Engineer: The target is an Mrr domain-containing type IV restriction endonuclease from Halorubraceae: MNEEQVTEAVEEYLEREGWTMFAVDYPTSGSGLRLHPNDREAGTKHSGSIVPDIVAHRDGTVLIVECKPHFDRHDARKLDEVAEGRYSDSLERRVYSTDVREVATALAFPKSDESSVEPELLSQIDSLLLVGDDSLVFEKEA

The starting nanobody, numbered sequentially like the target, is: DVQLQASGGGSVQAGGSLRLSCVASQNVSDFKWTGWYRQVPGSQRERVALIRKGIPIYAGSVEGRFTISRDNAKNSIYLQMNNLKPEDSAVYYCRAGRFYEYWGQGTQVTVSS

Co-folded model of the target and the binder:
Amino acid sequence: MNEEQVTEAVEEYLEREGWTMFAVDYPTSGSGLRLHPNDREAGTKHSGSIVPDIVAHRDGTVLIVECKPHFDRHDARKLDEVAEGRYSDSLERRVYSTDVREVATALAFPKSDESSVEPELLSQIDSLLLVGDDSLVFEKEA
Amino acid sequence: DVQLQASGGGSVQAGGSLRLSCVASQNVSDFKWTGWYRQVPGSQRERVALIRKGIPIYAGSVEGRFTISRDNAKNSIYLQMNNLKPEDSAVYYCRAGRFYEYWGQGTQVTVSS
Repeated sequence: MNEEQVTEAVEEYLEREGWTMFAVDYPTSGSGLRLHPNDREAGTKHSGSIVPDIVAHRDGTVLIVECKPHFDRHDARKLDEVAEGRYSDSLERRVYSTDVREVATALAFPKSDESSVEPELLSQIDSLLLVGDDSLVFEKEA
Repeated sequence: DVQLQASGGGSVQAGGSLRLSCVASQNVSDFKWTGWYRQVPGSQRERVALIRKGIPIYAGSVEGRFTISRDNAKNSIYLQMNNLKPEDSAVYYCRAGRFYEYWGQGTQVTVSS
């Protein structure tokens, strides 16, 4: 299963679960949203601009998802600053909703790769979205 | 308007300990994440420790020596700093939020060799 197939399965799942999709970054379409870190205080160290694979909103929660063909510790770490609210100014501007109360993070990859997960890397991840057979998505608290 | 008040800094000999405190103007349980950052003059602020989902994470340079905690009853966030080293000298800031980030004012920690 490649990254695009994971992203498609997750997009369909999230839409079915009532999420409004604000961005889905496919390699071929370039439809992602670039987010810039907040820099309101004294130049806090950061990783720079990011383009998440999925930006979605439901009931006051902005969900940021990274979709990959395998569990990757670099992808888990990419979400650290998102989880800490470091991109909240960009998200507020880009999500067309007056009801934004929290940011949540998810990592998505094939269910066959679940055994490769390093639990210590999930402290900043709210959920895992595991893509199984027939693109069936299993949502698990991380 | 959310306010964070940090305290507990000071001067200490290498090998010593300090406990930093941060009192919030609202219930600490309303924050999704709480943490401590530090800044050496001429450098950017860097993350020292964070609690999110009840799970603490630490910078590699402080792991095993520092402990972050929350006390919901006292509406406070703590950083216990043990076995302090001169390179731990910095201004320490507490930070918290749910969607927006809020910063406390700094408290100076100075570790003498």

Where does it sit?

Analyst: Its CDRs and framework cover a site that includes the target's helical Asp80, Glu84 and Glu92, a strand carrying Glu102, and loops around Arg40 and Asp126. All structures and changes in binding here come from computation, not laboratory measurement.

Engineer: What does mutating phenylalanine 99 to tyrosine do? In CDR3, it packs against the target's Ser88, Leu91, Glu92 and Val100 through Glu102.

Analyst: The variant ranks far lower, with no reliable placement on the target. The added hydroxyl probably fits poorly in this partly hydrophobic pocket.

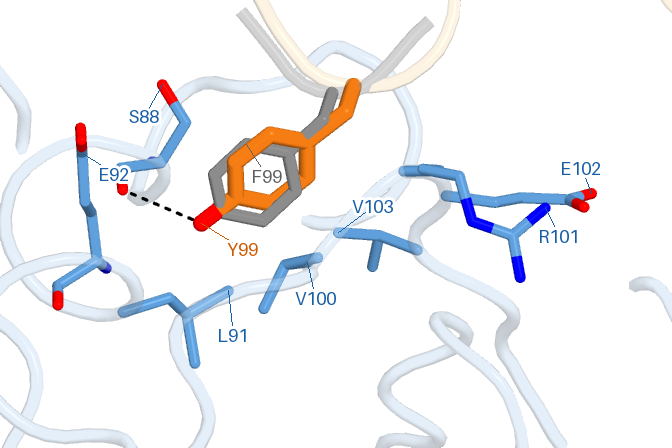
Phenylalanine 99 to tyrosine, with the old side chain gray, the new one orange, and target residues including Leu91 and Val100 blue. Here and below, any dashes link polar atoms that lie close in one sampled model; the discussion ignores those that don't recur across predictions.

Engineer: And glutamate 101 to aspartate? This CDR3 residue hydrogen-bonds to the target's Asn38 and forms a salt bridge with Arg86.

Analyst: It is predicted to bind much worse, and its position becomes uncertain. The charge survives, so the shorter reach may matter in this setting.

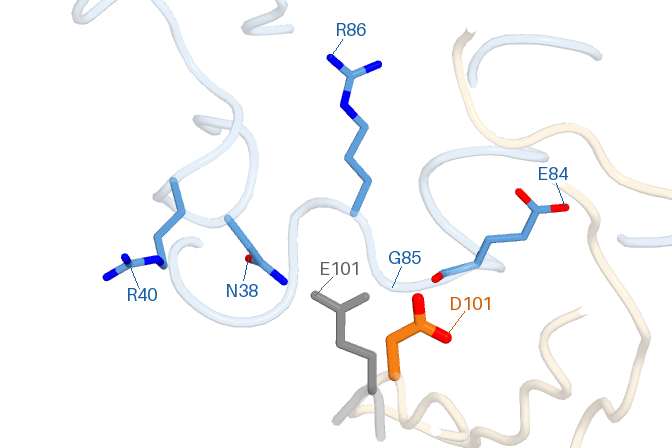
Glutamate 101 to aspartate, near the target's Asn38, Arg40 and Arg86.

Engineer: In CDR2, Arg52 pairs with the target's Asp126 and hydrogen-bonds to the backbone of Ala83 and Gln124. What about arginine 52 to glycine?

Analyst: That is expected to reduce affinity sharply. No convincing complex emerges, plausibly because glycine removes a side chain tying the target's helix to a neighboring loop.

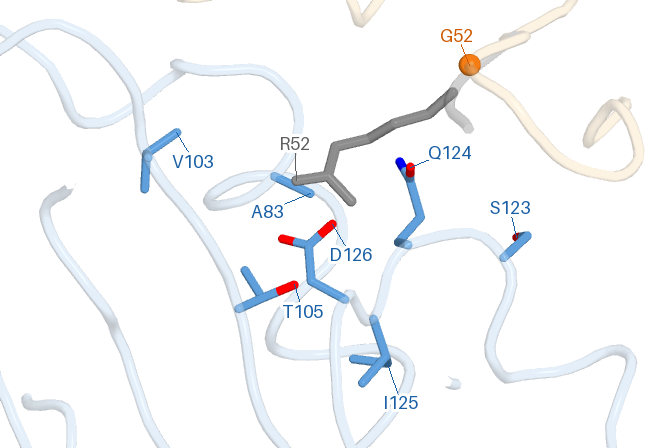
Arginine 52 to glycine, overlaid on the earlier pose, near the target's Ala83 and Asp126.

Engineer: Take lysine 32 to phenylalanine, arginine 52 to lysine and phenylalanine 99 to tyrosine together. CDR1's Lys32 bridges the target's Glu102 and Asp126, Arg52 also meets Asp126, and Phe99 fills its pocket.

Analyst: The combination ranks far lower and has no dependable pose. Tyr99 does that alone, so we cannot judge the other mutations separately.

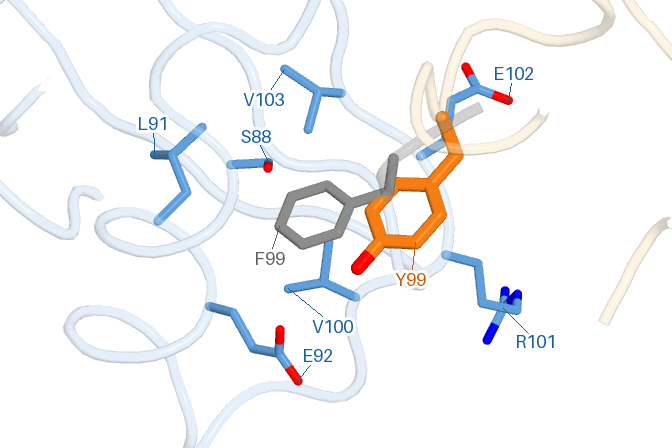
Phenylalanine 99 to tyrosine, among the target's Leu91, Val100 and Val103.

Engineer: How about lysine 53 to threonine? From CDR2, the lysine hydrogen-bonds to the target's backbone at Ile125 and Ala142.

Analyst: Predicted binding is much worse. Threonine only grazes the target's Asp126, and seems too short to reach those backbone groups.

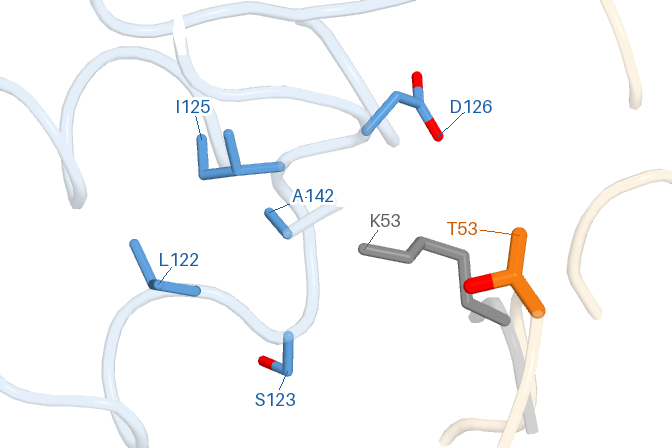
Lysine 53 to threonine, near the target's Ile125, Asp126 and Ala142.

Engineer: CDR3's Arg95 packs, hydrogen-bonds and forms a salt bridge with the target's Glu84, close to its Arg86. What happens with arginine 95 to phenylalanine?

Analyst: It ranks far higher and becomes the best design so far. The ring still packs on Glu84. The binder's Trp33 trades a hydrogen bond to the target's Ala83 for packing on Ala83 and Val103, and its Arg98 gains a backbone hydrogen bond to Val103. Relieving repulsion from Arg86 while keeping the packing may outweigh the lost salt bridge.

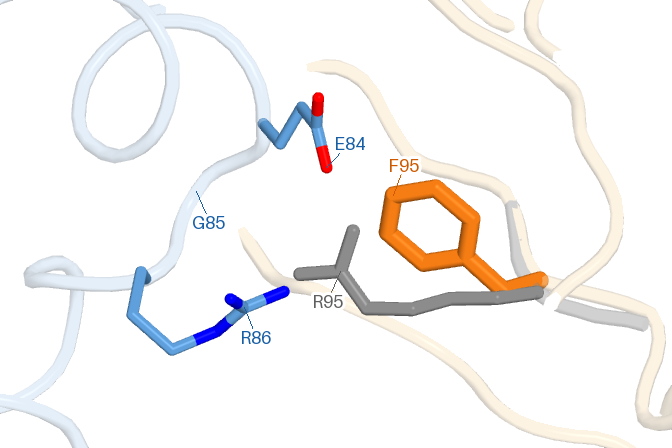
Arginine 95 to phenylalanine, beside the target's Glu84, Gly85 and Arg86.

Engineer: With Phe95 kept, consider leucine 50 to arginine, proline 56 to alanine and isoleucine 57 to threonine, all in CDR2. Leu50 packs on the target's Glu84 and Gln124, Ile57 on Ser123 and Gln124, and Pro56 makes no lasting contact.

Analyst: Together they are expected to enhance affinity, and they join Phe95 in the best design so far. Arg50 forms salt bridges with the target's Asp80 and Glu84 and hydrogen-bonds to Ser123. Thr57 just brushes Ser123, and Ala56 makes no consistent contact. A positive charge at that acidic patch is a plausible reason, but no variant isolates it.

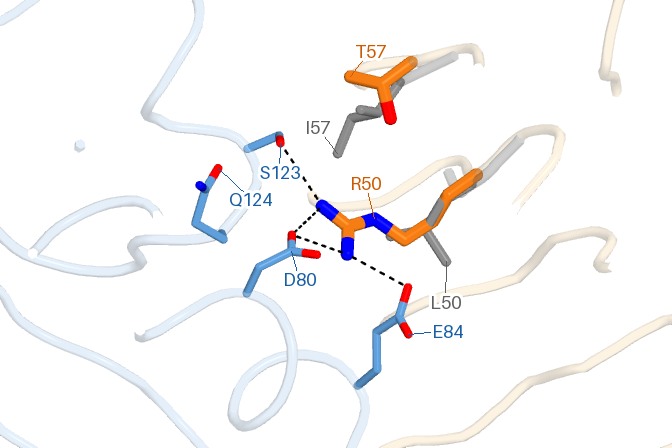
Leucine 50 to arginine and isoleucine 57 to threonine, near the target's Asp80, Glu84 and Ser123.

Engineer: On this design, what about glutamate 101 to aspartate? The glutamate still contacts the target's Asn38 and Arg86.

Analyst: It ranks about the same and is not kept. Aspartate retains the hydrogen bond to Asn38 and pairs with the target's Arg40 instead of Arg86, while framework contacts shift. The new partner may compensate. Since the same mutation ranks far lower in the starting design, its effect appears to depend on the surrounding residues.

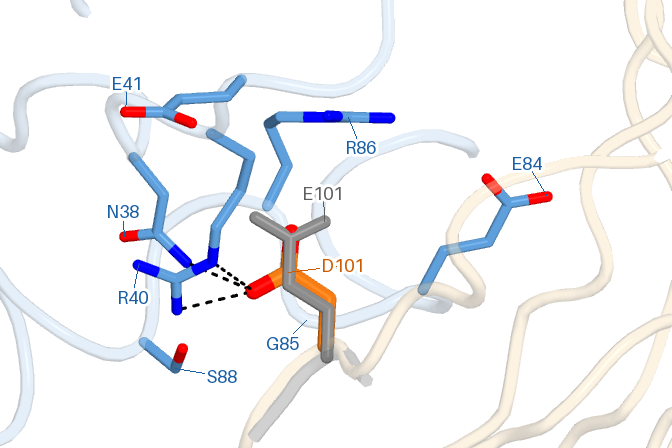
Glutamate 101 to aspartate, among the target's Asn38, Arg40 and Arg86.

Engineer: And phenylalanine 99 to glycine? The ring's pocket now also includes the target's Val62 and Val103.

Analyst: The variant is predicted to bind far worse, without settling into a credible pose. Glycine presumably leaves the pocket empty and loosens CDR3.

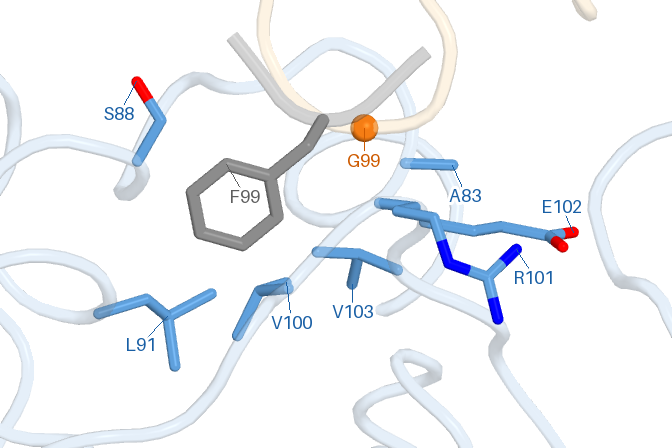
Phenylalanine 99 to glycine, near the target's Leu91, Val100 and Val103.

Engineer: Suppose we combine arginine 50 to leucine, phenylalanine 99 to tyrosine and tyrosine 100 to phenylalanine. Arg50 pairs with the target's Asp80 and Glu84, Phe99 sits in the pocket, and Tyr100 hydrogen-bonds to Glu92.

Analyst: A large reduction in affinity is expected, and the arrangement is unresolved. Leu50 and Phe100 cannot make those polar contacts, but Tyr99 could explain the result alone, given its effect in the starting design.

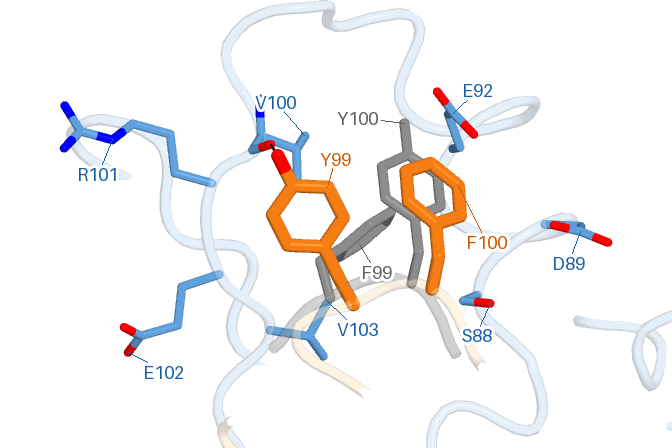
Phenylalanine 99 to tyrosine and tyrosine 100 to phenylalanine, near the target's Glu92 and Val100.

Engineer: CDR2's Ile55 packs against the target's Ser123. What comes of isoleucine 55 to proline?

Analyst: It ranks much lower. Proline hardly meets Ser123, and the binder's Trp33 shifts from the target's Glu84 and Gly85 toward Ala83 and Gln124. The small direct loss explains little, so proline may be distorting the loop.

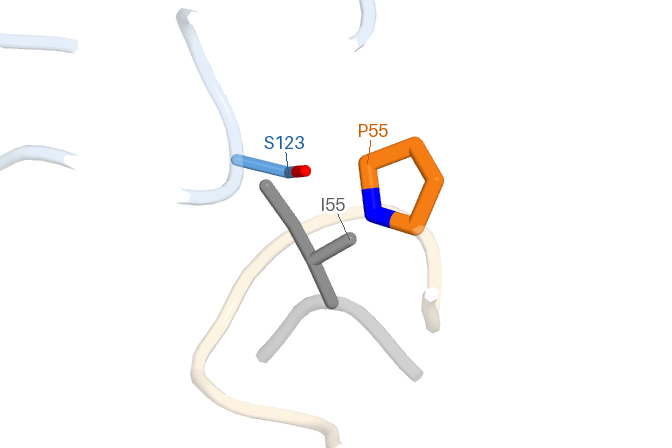
Isoleucine 55 to proline, beside the target's Ser123.

Engineer: What about arginine 98 to isoleucine? This CDR3 arginine forms a salt bridge with the target's Glu102 and a backbone hydrogen bond with Val103.

Analyst: The prediction is for much worse binding. Isoleucine still packs on Glu102, but both polar contacts disappear, and the binder's Trp33 and Tyr37 lose contacts too. Packing alone apparently cannot replace a positive charge beside this glutamate.

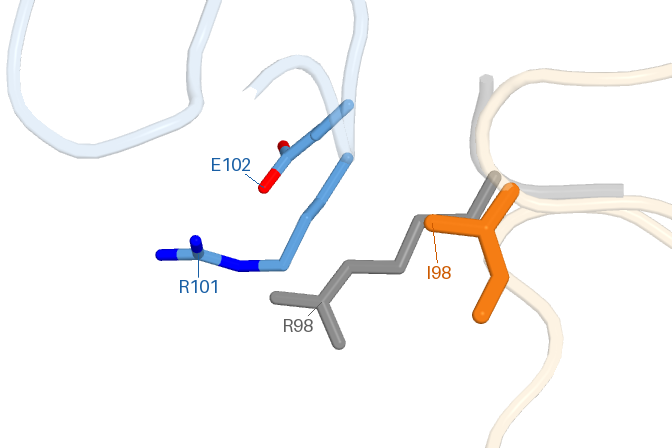
Arginine 98 to isoleucine, beside the target's Arg101 and Glu102.

Engineer: And glutamate 101 to asparagine, where the glutamate meets the target's Asn38 and Arg86?

Analyst: That ranks lower. Asparagine hydrogen-bonds to the target's Glu41 and packs on Glu84 and Gly85. It resembles aspartate in size but cannot form a salt bridge with either nearby arginine, suggesting that the charge helps.

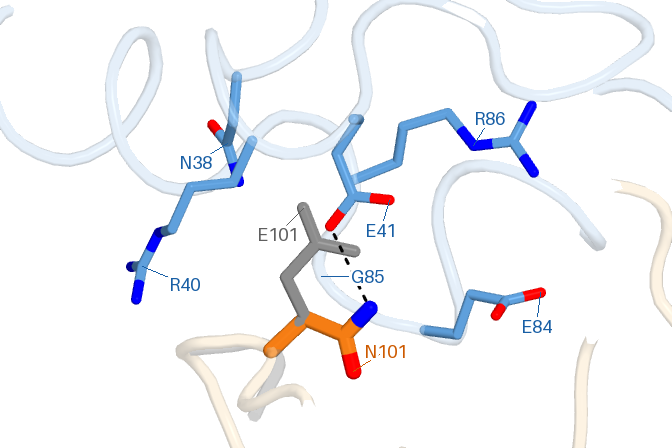
Glutamate 101 to asparagine, among the target's Arg40, Glu41 and Arg86.

Engineer: The binder's Lys32 bridges the target's Glu102 and Asp126 and hydrogen-bonds to Val103's backbone. How does lysine 32 to serine fare?

Analyst: It is expected to reduce affinity greatly. Serine makes only glancing contact with Glu102, and the binder's neighboring Trp33 loses contacts. Both length and charge are probably needed to span those acidic residues.

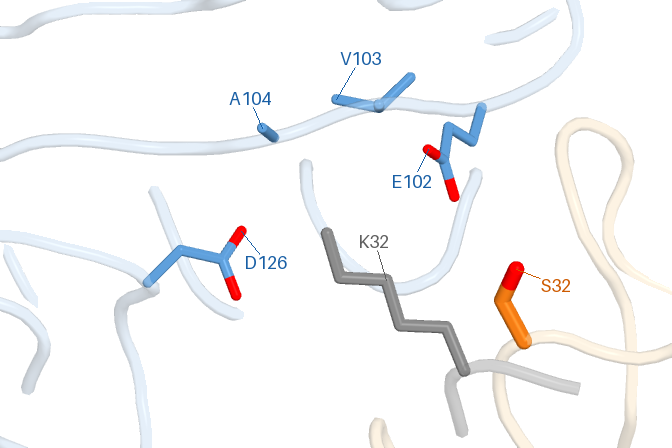
Lysine 32 to serine, near the target's Glu102, Val103 and Asp126.

Engineer: What if the mutation beside the target's Asn38 and Arg86 is glutamate 101 to tyrosine?

Analyst: This variant ranks far lower, and its placement cannot be trusted. Tyrosine loses the charge, as asparagine does, and adds a ring that may crowd the site.

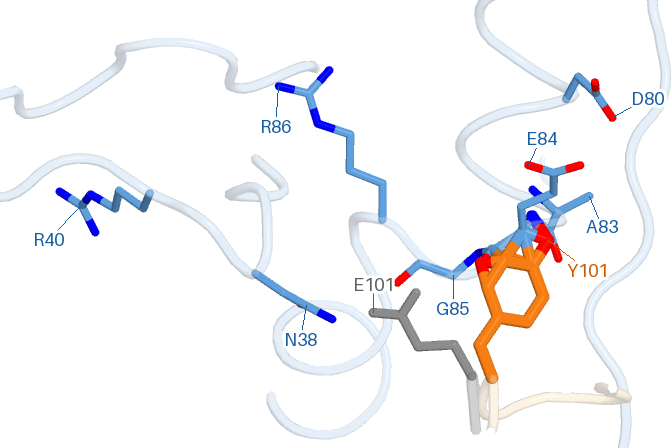
Glutamate 101 to tyrosine, near the target's Asn38, Arg40 and Arg86.

Engineer: And phenylalanine 99 to serine, in the pocket lined by the target's Val62, Leu91 and Val100?

Analyst: It is predicted to bind much worse, with no clear binding geometry. Alongside glycine and tyrosine, this suggests the pocket needs filling with a nonpolar side chain that fits closely.

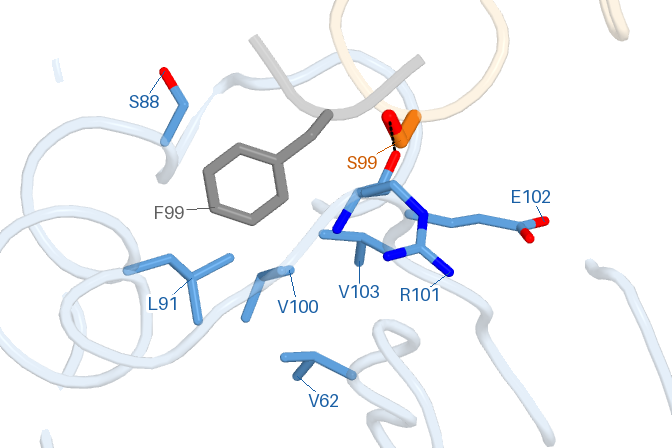
Phenylalanine 99 to serine, among the target's Val62, Leu91 and Val100.

Engineer: The binder's Arg52 now hydrogen-bonds to the target's backbone at Ala83 and Ser123, still pairing with Asp126. What does arginine 52 to glutamine do?

Analyst: It ranks far lower and yields no well-defined complex. Glutamine can donate hydrogen bonds but, like glycine, lacks the charge and reach that probably let arginine hold these partners together.

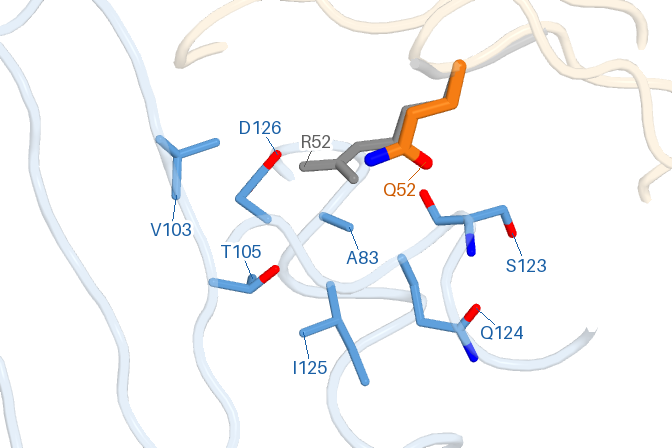
Arginine 52 to glutamine, overlaid on the earlier pose, near the target's Ala83, Ser123 and Asp126.

Engineer: Which design comes out best overall?

Analyst: The one carrying Arg50, Ala56, Thr57 and Phe95. It ranks far higher than the start, and its interface is predicted with confidence: DVQLQASGGGSVQAGGSLRLSCVASQNVSDFKWTGWYRQVPGSQRERVARIRKGIATYAGSVEGRFTISRDNAKNSIYLQMNNLKPEDSAVYYCFAGRFYEYWGQGTQVTVSS

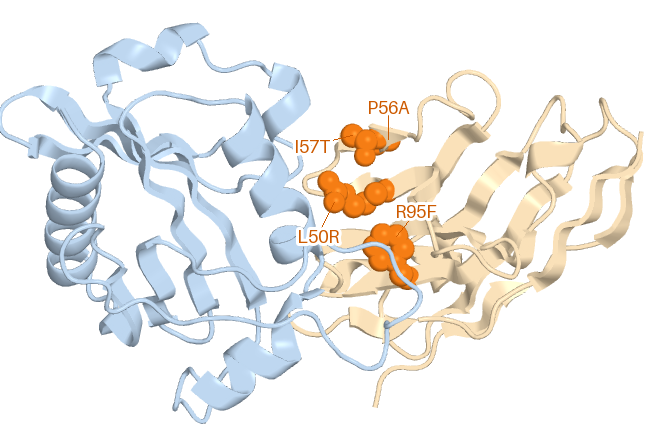
The whole final complex, with the target pale blue, the binder pale orange and the side chains differing from the start as orange spheres.

Engineer: What does this target want from a binder?

Analyst: The predictions favor long, positively charged side chains facing its acidic residues and exposed backbone: Lys32 and Arg98 at the target's Glu102, Lys32 and Arg52 at Asp126, and Lys53 at the Ile125 backbone. Arg50 appears to suit the target's Asp80 and Glu84, though it improves the ranking only as part of a group.

They also favor nonpolar packing from the binder's Phe99 in the pocket, Phe95 against the target's Glu84, and Ile55 rather than proline. Binder position 101 prefers an acidic residue near the target's Arg40 and Arg86, with glutamate more dependable than aspartate.

Avoid shortening or neutralizing the binder's basic residues at 32, 52, 53 and 98, shrinking Phe99 or adding a hydroxyl to it, and placing a bulky ring at 101. Even on this acidic surface, check a positive charge's neighbors: at position 95, close to the target's Arg86, phenylalanine is predicted to bind far better than arginine.